# Design review: a minibinder for the cleft of Clostridium tetani adenylate kinase

The binder covers the nucleotide cleft of adenylate kinase from Clostridium tetani. This surface includes a glycine-rich loop, a cluster of arginines and a helical flank where hydrophobic side chains lie among charged ones.

Target sequence: MNIILLGPPGAGKGTQAKLISEKYSIPHISTGDIFRKNISNKTPLGMEAKSYMDKGQLVPDELTIEIVKDRLGEEDCKNGFLLDGFPRTVKQAEALDEFLQNKSSKTDAALLIDVPQELILERMTGRRVCGECGASYHIKFITPKTEGVCDLCGGKLVQRKDDTKETVLERLEVYSKQTQPLIEYYKNKNVLLALDGTKEKNEVFENISNVLGAIN

Starting binder, 92 residues: GLDLDEYKRGLEENGFEIYHESPAQYGLVQLLVRKTSDKSVEFTLFLQDNEDDDPDYDEPNLYLVIDNQKGEIYEAPGRIEKQLLKAFLDFQ

The starting binder lays its strands against the helical flank and extends an acidic loop into the cleft. All structures here are computed, so every effect on binding is a prediction rather than a measurement. Each step applies one or two swaps to the best design so far and is compared with that design. Swaps carry forward only where stated.

## Step 1: L62D

L62D leaves predicted affinity about the same. On the binder's fourth strand, Leu62 rests against target Arg36. Aspartate keeps that contact and adds a salt bridge, but also lies near target Asp33, so attraction and repulsion may cancel.

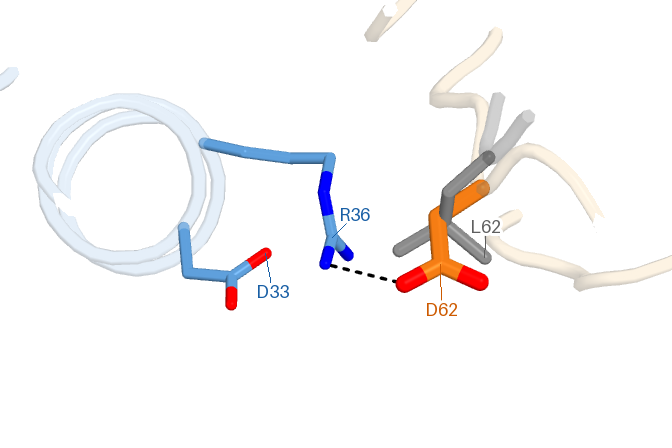
L62D is shown with the old side chain in gray, the new one in orange, and target Asp33 and Arg36 in blue. Here and below, any dashes link polar atoms that lie close in one sampled model; a bond that most other predictions lack is treated as absent in the text.

## Step 2: S22I and E51Q

With S22I and E51Q, both in loops, the design underperforms in silico. Binder residue 22 moves from target Met53 to Asp54, while residue 51 exchanges its salt bridge to target Arg88 for contacts with Arg171. The binder also shifts position, and either swap could be responsible.

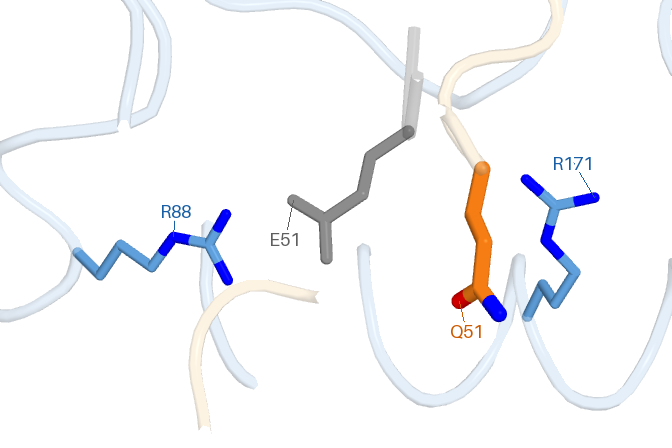
E51Q is shown with target Arg88 and Arg171.

## Step 3: Q25K and Q83E

Q25K and Q83E are predicted to weaken binding greatly. The binder's loop residue Gln25 originally hydrogen-bonds to the backbone of target Val59, and its second-helix Gln83 to that of target Glu132. The variant cannot be placed reliably, so its contacts are unknown. Lysine beside hydrophobic residues and glutamate beside another acid are both plausible liabilities.

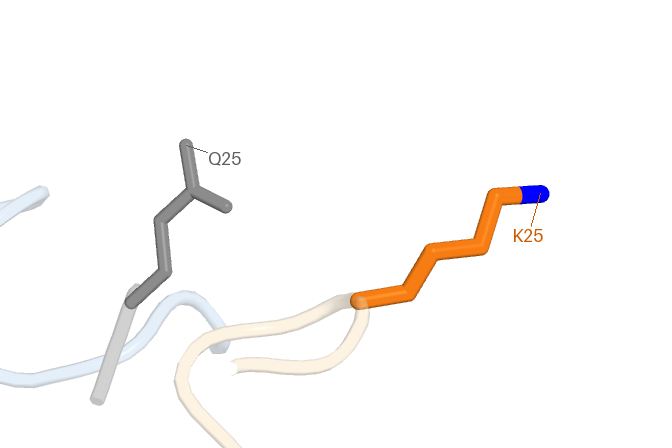
Q25K is shown with the earlier binder overlaid on the new pose.

## Step 4: A24K and P55D

The loop pair A24K and P55D is probably inferior by the score. Binder residue 24 only grazes target Leu58 in either form. Binder Asp55 gains a salt bridge to target Arg123, but its neighbours lose a salt bridge to target Arg127 and a hydrogen bond to Thr15, which may offset the gain.

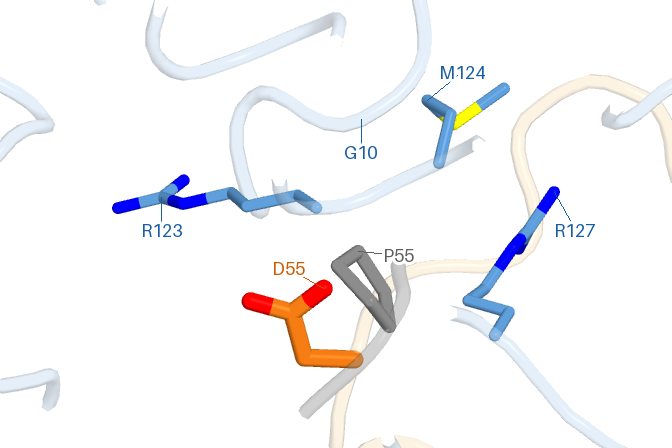
P55D appears beside target Gly10, Arg123, Met124 and Arg127.

## Step 5: H20I and D53N

Predicted affinity hardly moves with H20I and D53N. On the binder's first strand, Ile20 leans on target Asp54 in place of histidine's hydrogen bonds to the target backbone. In the acidic loop, Asn53 gives up salt bridges to target Arg127, Arg160 and Arg171, though it hydrogen-bonds to Arg127. The contacts do not explain why this costs so little.

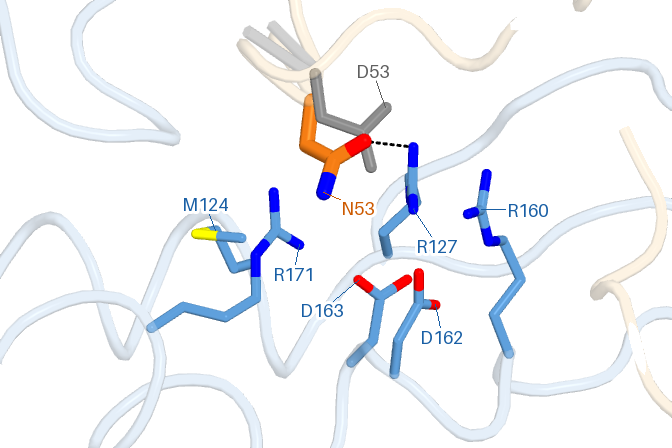
D53N is shown among target Met124, Arg127, Arg160 and Arg171.

## Step 6: G1S and P55N

After G1S and P55N, predicted affinity falls. The binder's first residue still hydrogen-bonds to target Arg160, and its Asn55 now meets target Gly12. The pose changes, and the binder's strands lose some packing against target Met53 and Lys50. That loss may matter, but it cannot be assigned to either swap.

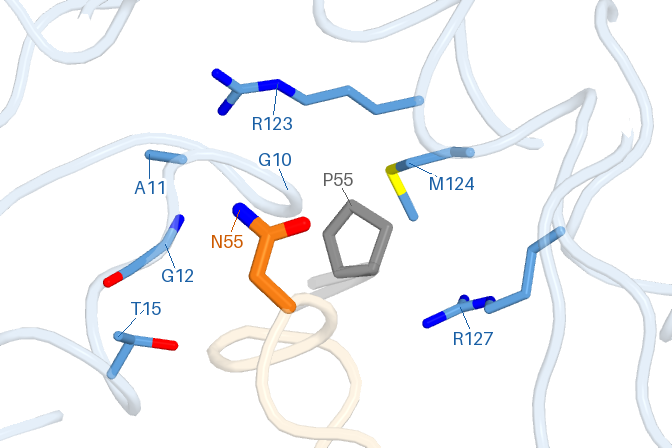
P55N appears with target Gly12, Thr15, Arg123 and Arg127.

## Step 7: Q25M

Q25M alone makes predicted affinity far lower. Binder Gln25 lies against target Leu58 and Val59 and hydrogen-bonds to the Val59 backbone. Methionine has no amide to make that bond. It moves to target Thr31, Phe35 and Thr64, the patch that binder Tyr26 covers in the starting design, and the binder is displaced. The glutamine probably holds this loop in register.

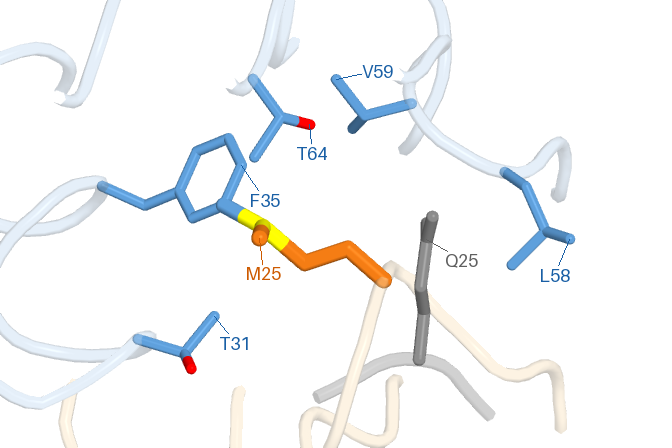
Q25M is shown with target Thr31, Phe35, Leu58, Val59 and Thr64.

## Step 8: Y57D and I66V

The design carrying Y57D and I66V is inferior by the score. In the binder's loop, Asp57 stays against target Gly14 and Thr15, but replaces tyrosine's packing and hydrogen bond at target Lys18 with a salt bridge. On the fourth strand, Val66 loses isoleucine's faint contact with target Ile39 and Lys50. Both swaps remove nonpolar surface, which the salt bridge may not repay.

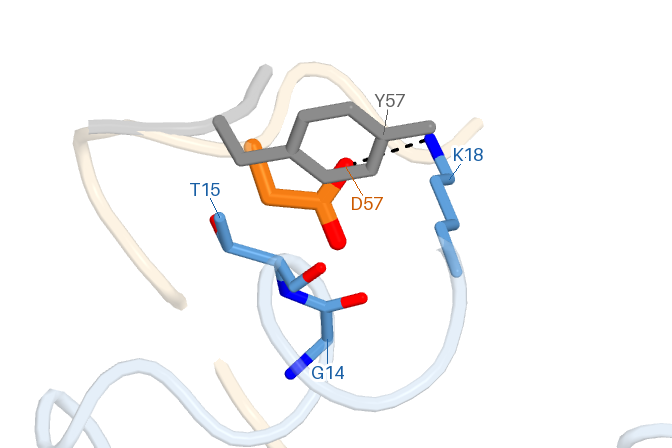
Y57D appears beside target Gly14, Thr15 and Lys18.

## Step 9: Q48Y and I80S

With Q48Y and I80S, predicted affinity rises, and both enter the best design so far. On the binder's third strand, Gln48 hydrogen-bonds to target Asp33 and Arg36, whereas tyrosine packs against them and reaches target Ser30 with a hydrogen bond. In a binder loop, Ser80 replaces packing against target Glu132 and Gly134 with a hydrogen bond to the Glu132 backbone. Either change could help, and this step does not separate them.

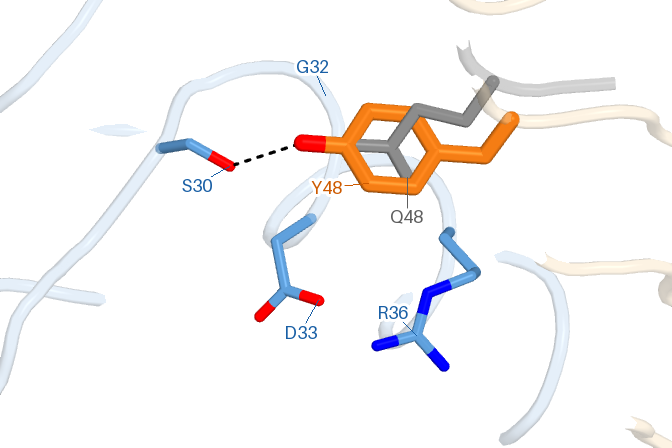
Q48Y is shown with target Ser30, Gly32, Asp33 and Arg36.

## Step 10: F43Y and Y63F

F43Y with Y63F performs about level in silico. Both lie on binder strands. Residue 43 has no lasting target contact in either form, and either ring at 63 rests on target Arg36, suggesting that the hydroxyl there contributes little.

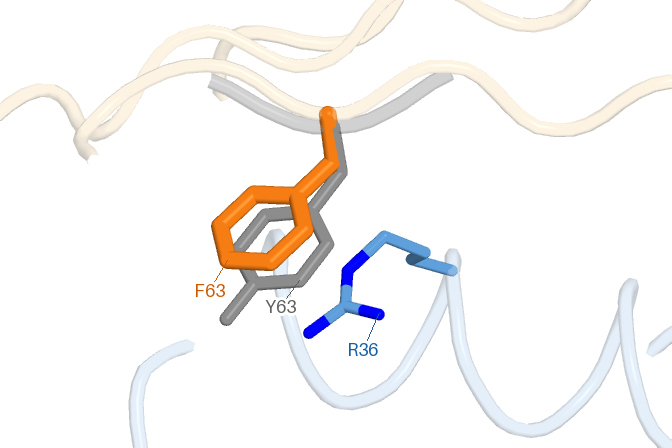
Y63F appears next to target Arg36.

## Step 11: D5Q and T44W

D5Q and T44W are predicted to leave binding much as it is. The binder's first helix loses the Asp5 salt bridge to target Lys161, while Trp44 on its third strand gains packing against target Met47 and Lys50. The effects may cancel, or both may be small.

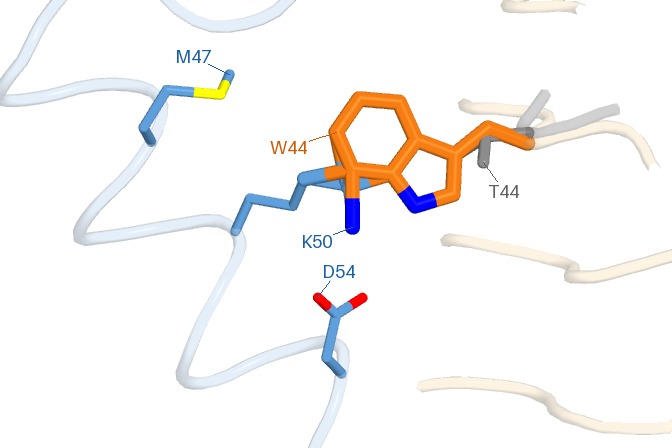
T44W is shown with target Met47, Lys50 and Asp54.

## Step 12: D67E

D67E slightly outperforms the best design so far in silico and is kept. Either acid at this position on the binder's fourth strand forms a salt bridge with target Lys42, and the backbone of binder Gly71 now hydrogen-bonds to the same lysine. Glutamate's extra reach may allow a more comfortable arrangement.

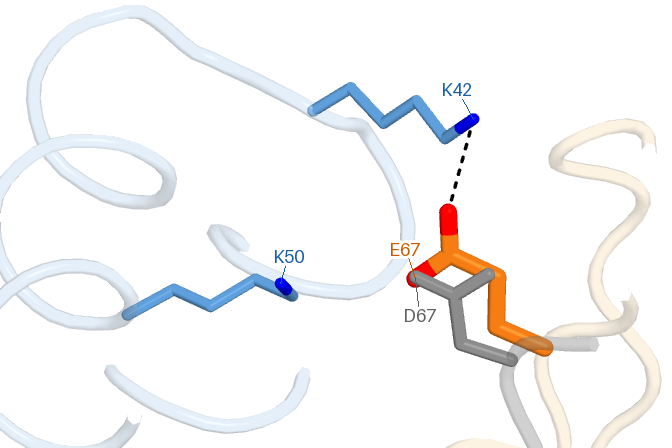
D67E appears with target Lys42 and Lys50.

## Step 13: E6L and L32K

E6L and L32K are predicted to strengthen binding slightly, and both carry forward. Binder residue 6, in the first helix, has no consistent target contact before or after. On the second strand, Lys32 forms a salt bridge to target Asp54 where leucine had no steady partner. That bridge is a plausible cause, although the swaps are not tested apart.

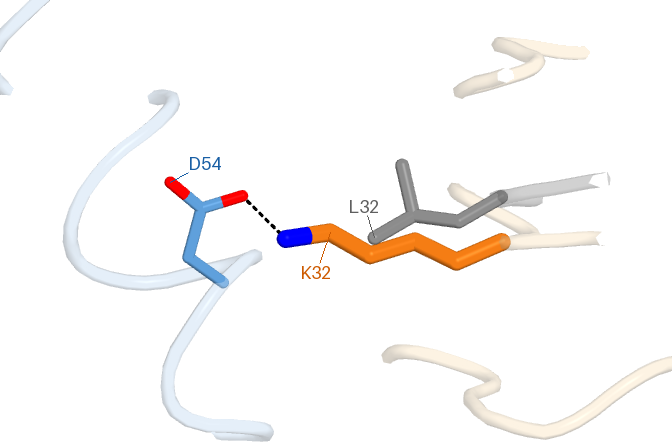
L32K is shown beside target Asp54.

## Step 14: Y63F and S80I

Y63F with S80I is about equal by the score. Binder Phe63 keeps the contact with target Arg36. Restoring binder Ile80 trades the hydrogen bond to the target backbone for packing against target Gly131, Glu132 and Gly134, so this loop appears to accept either kind of contact.

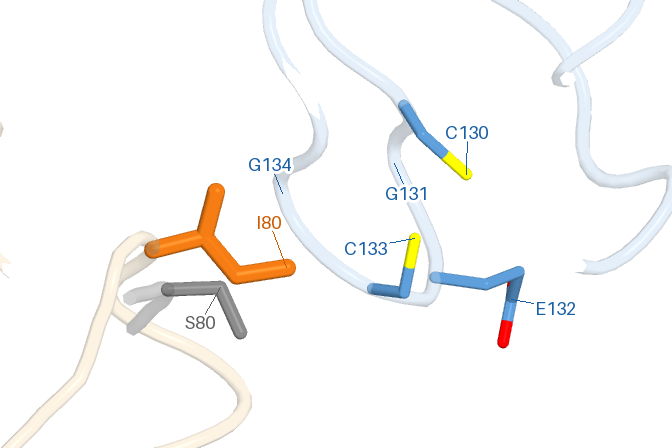
S80I appears along target residues Cys130 to Gly134.

## Step 15: Y48Q and Y63F

Predicted affinity holds roughly steady with Y48Q and Y63F. Binder Gln48 loses the bond to target Ser30 but hydrogen-bonds to target Asp33 and Arg36, while binder Phe63 stays on Arg36. Each swap from step 9 has now been reversed alongside Y63F without clear cost, so neither can claim that gain alone.

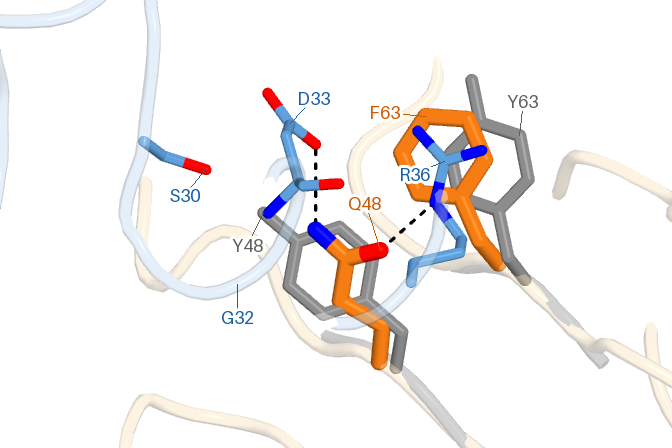
Y48Q and Y63F are shown with target Ser30, Gly32, Asp33 and Arg36.

## Step 16: Y48H and G71Q

Y48H and G71Q make no clear difference to predicted affinity. Binder His48 covers target Gly32, Asp33 and Arg36 much as tyrosine does, and hydrogen-bonds to Arg36. Residue 71, on the binder's fifth strand, reaches target Lys42 through its backbone, which may explain why a side chain is tolerated there.

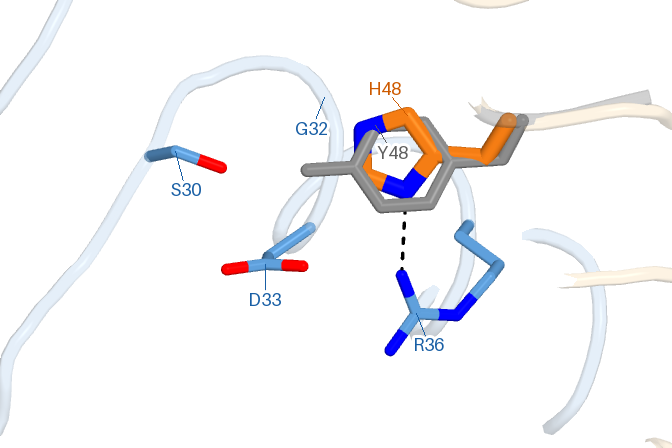
Y48H appears with target Ser30, Gly32, Asp33 and Arg36.

## Step 17: F46D and K82R

Predicted affinity is lower with F46D and K82R. On the binder's third strand, Phe46 fits against target Ile39, Lys50 and Met53, whereas aspartate scarcely reaches this largely nonpolar patch. In the binder's second helix, Arg82 preserves lysine's packing and salt bridge with target Glu132. The lost ring is therefore the likelier cause, though it is not isolated.

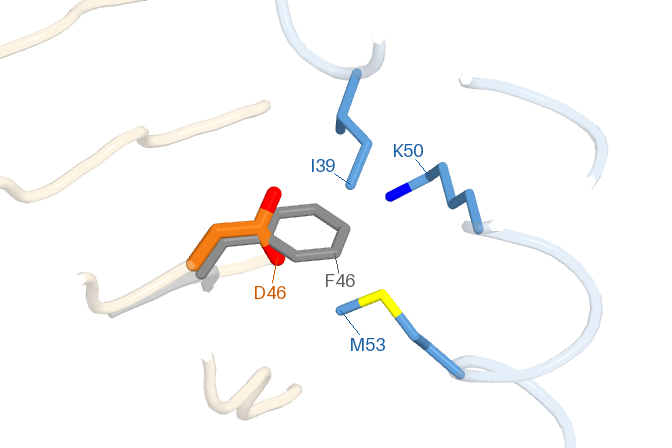
F46D is shown with target Ile39, Lys50 and Met53.

## Step 18: P55D and Y63F

In silico, P55D with Y63F roughly matches the best design so far. Binder residue 55 loses its packing against target Arg123 and its backbone bond to target Ser136, while Phe63 retains the contact with target Arg36. Nearby binder aspartates gain contacts with target Lys13 and Gly14, which may compensate.

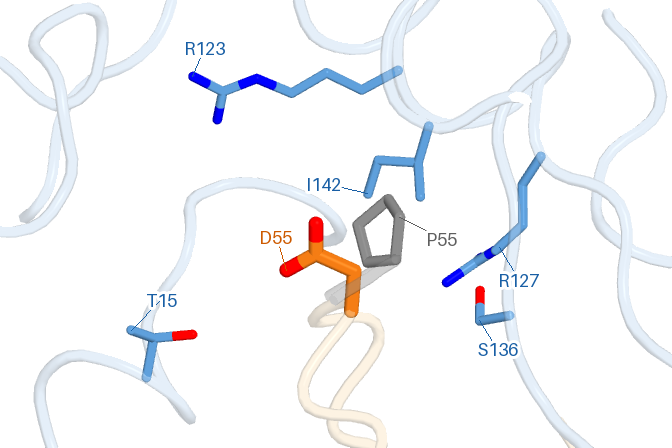
P55D appears among target Thr15, Arg123, Arg127, Ser136 and Ile142.

## Step 19: H20D and E59K

H20D and E59K leave predicted binding essentially unchanged. Binder residue 20 loses its hydrogen bond to the backbone of target Met53, and loop residue 59 loses its salt bridge to target Lys18. Neither contact appears essential in this setting.

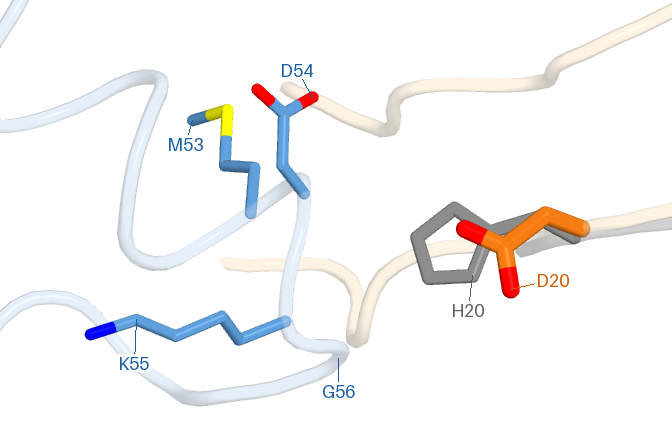
H20D is shown with target Met53, Asp54, Lys55 and Gly56.

## The resulting design

The overall best design comes from step 13 and carries E6L, L32K, Q48Y, D67E and I80S. Its predicted affinity is far higher than that of the starting binder, and its interface is modelled with confidence.

Final sequence: GLDLDLYKRGLEENGFEIYHESPAQYGLVQLKVRKTSDKSVEFTLFLYDNEDDDPDYDEPNLYLVIENQKGEIYEAPGRSEKQLLKAFLDFQ

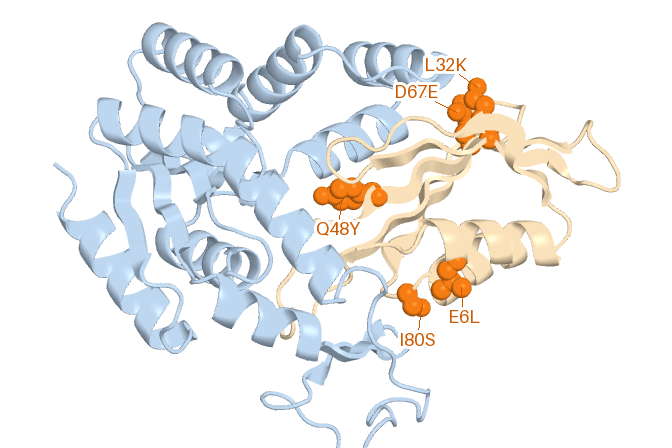
The whole final complex shows the target in pale blue and the binder in pale orange, with side chains that differ from the start as orange spheres.

## What this target wants from a binder

The predictions most clearly favor glutamine at binder position 25, bonded to the backbone of target Val59. They also favor keeping a large hydrophobic side chain at 46 against target Ile39, Lys50 and Met53, and possibly tyrosine at 57, though both readings rest on paired swaps. Binder Tyr26 sits against target Thr31, Phe35, Thr64 and Arg88 and looks important, but is never varied.

Around this core, the favored designs match the target's exposed charges, with binder Glu67 facing target Lys42 and Lys50, and binder Lys32 facing target Asp54. There is more freedom at binder position 48, which accepts tyrosine, glutamine or histidine, at 63, which accepts tyrosine or phenylalanine, and at 80, which accepts serine or isoleucine. Position 20 is also tolerant.

The binder's acidic loop complements the arginines of the cleft, but variants with further aspartates at 55, 57 or 62 bring no predicted gain, even when a salt bridge forms. The predictions argue against replacing Gln25, exchanging well-packed aromatic rings for short acids, and making loop swaps that move the binder from its pose on the helical flank.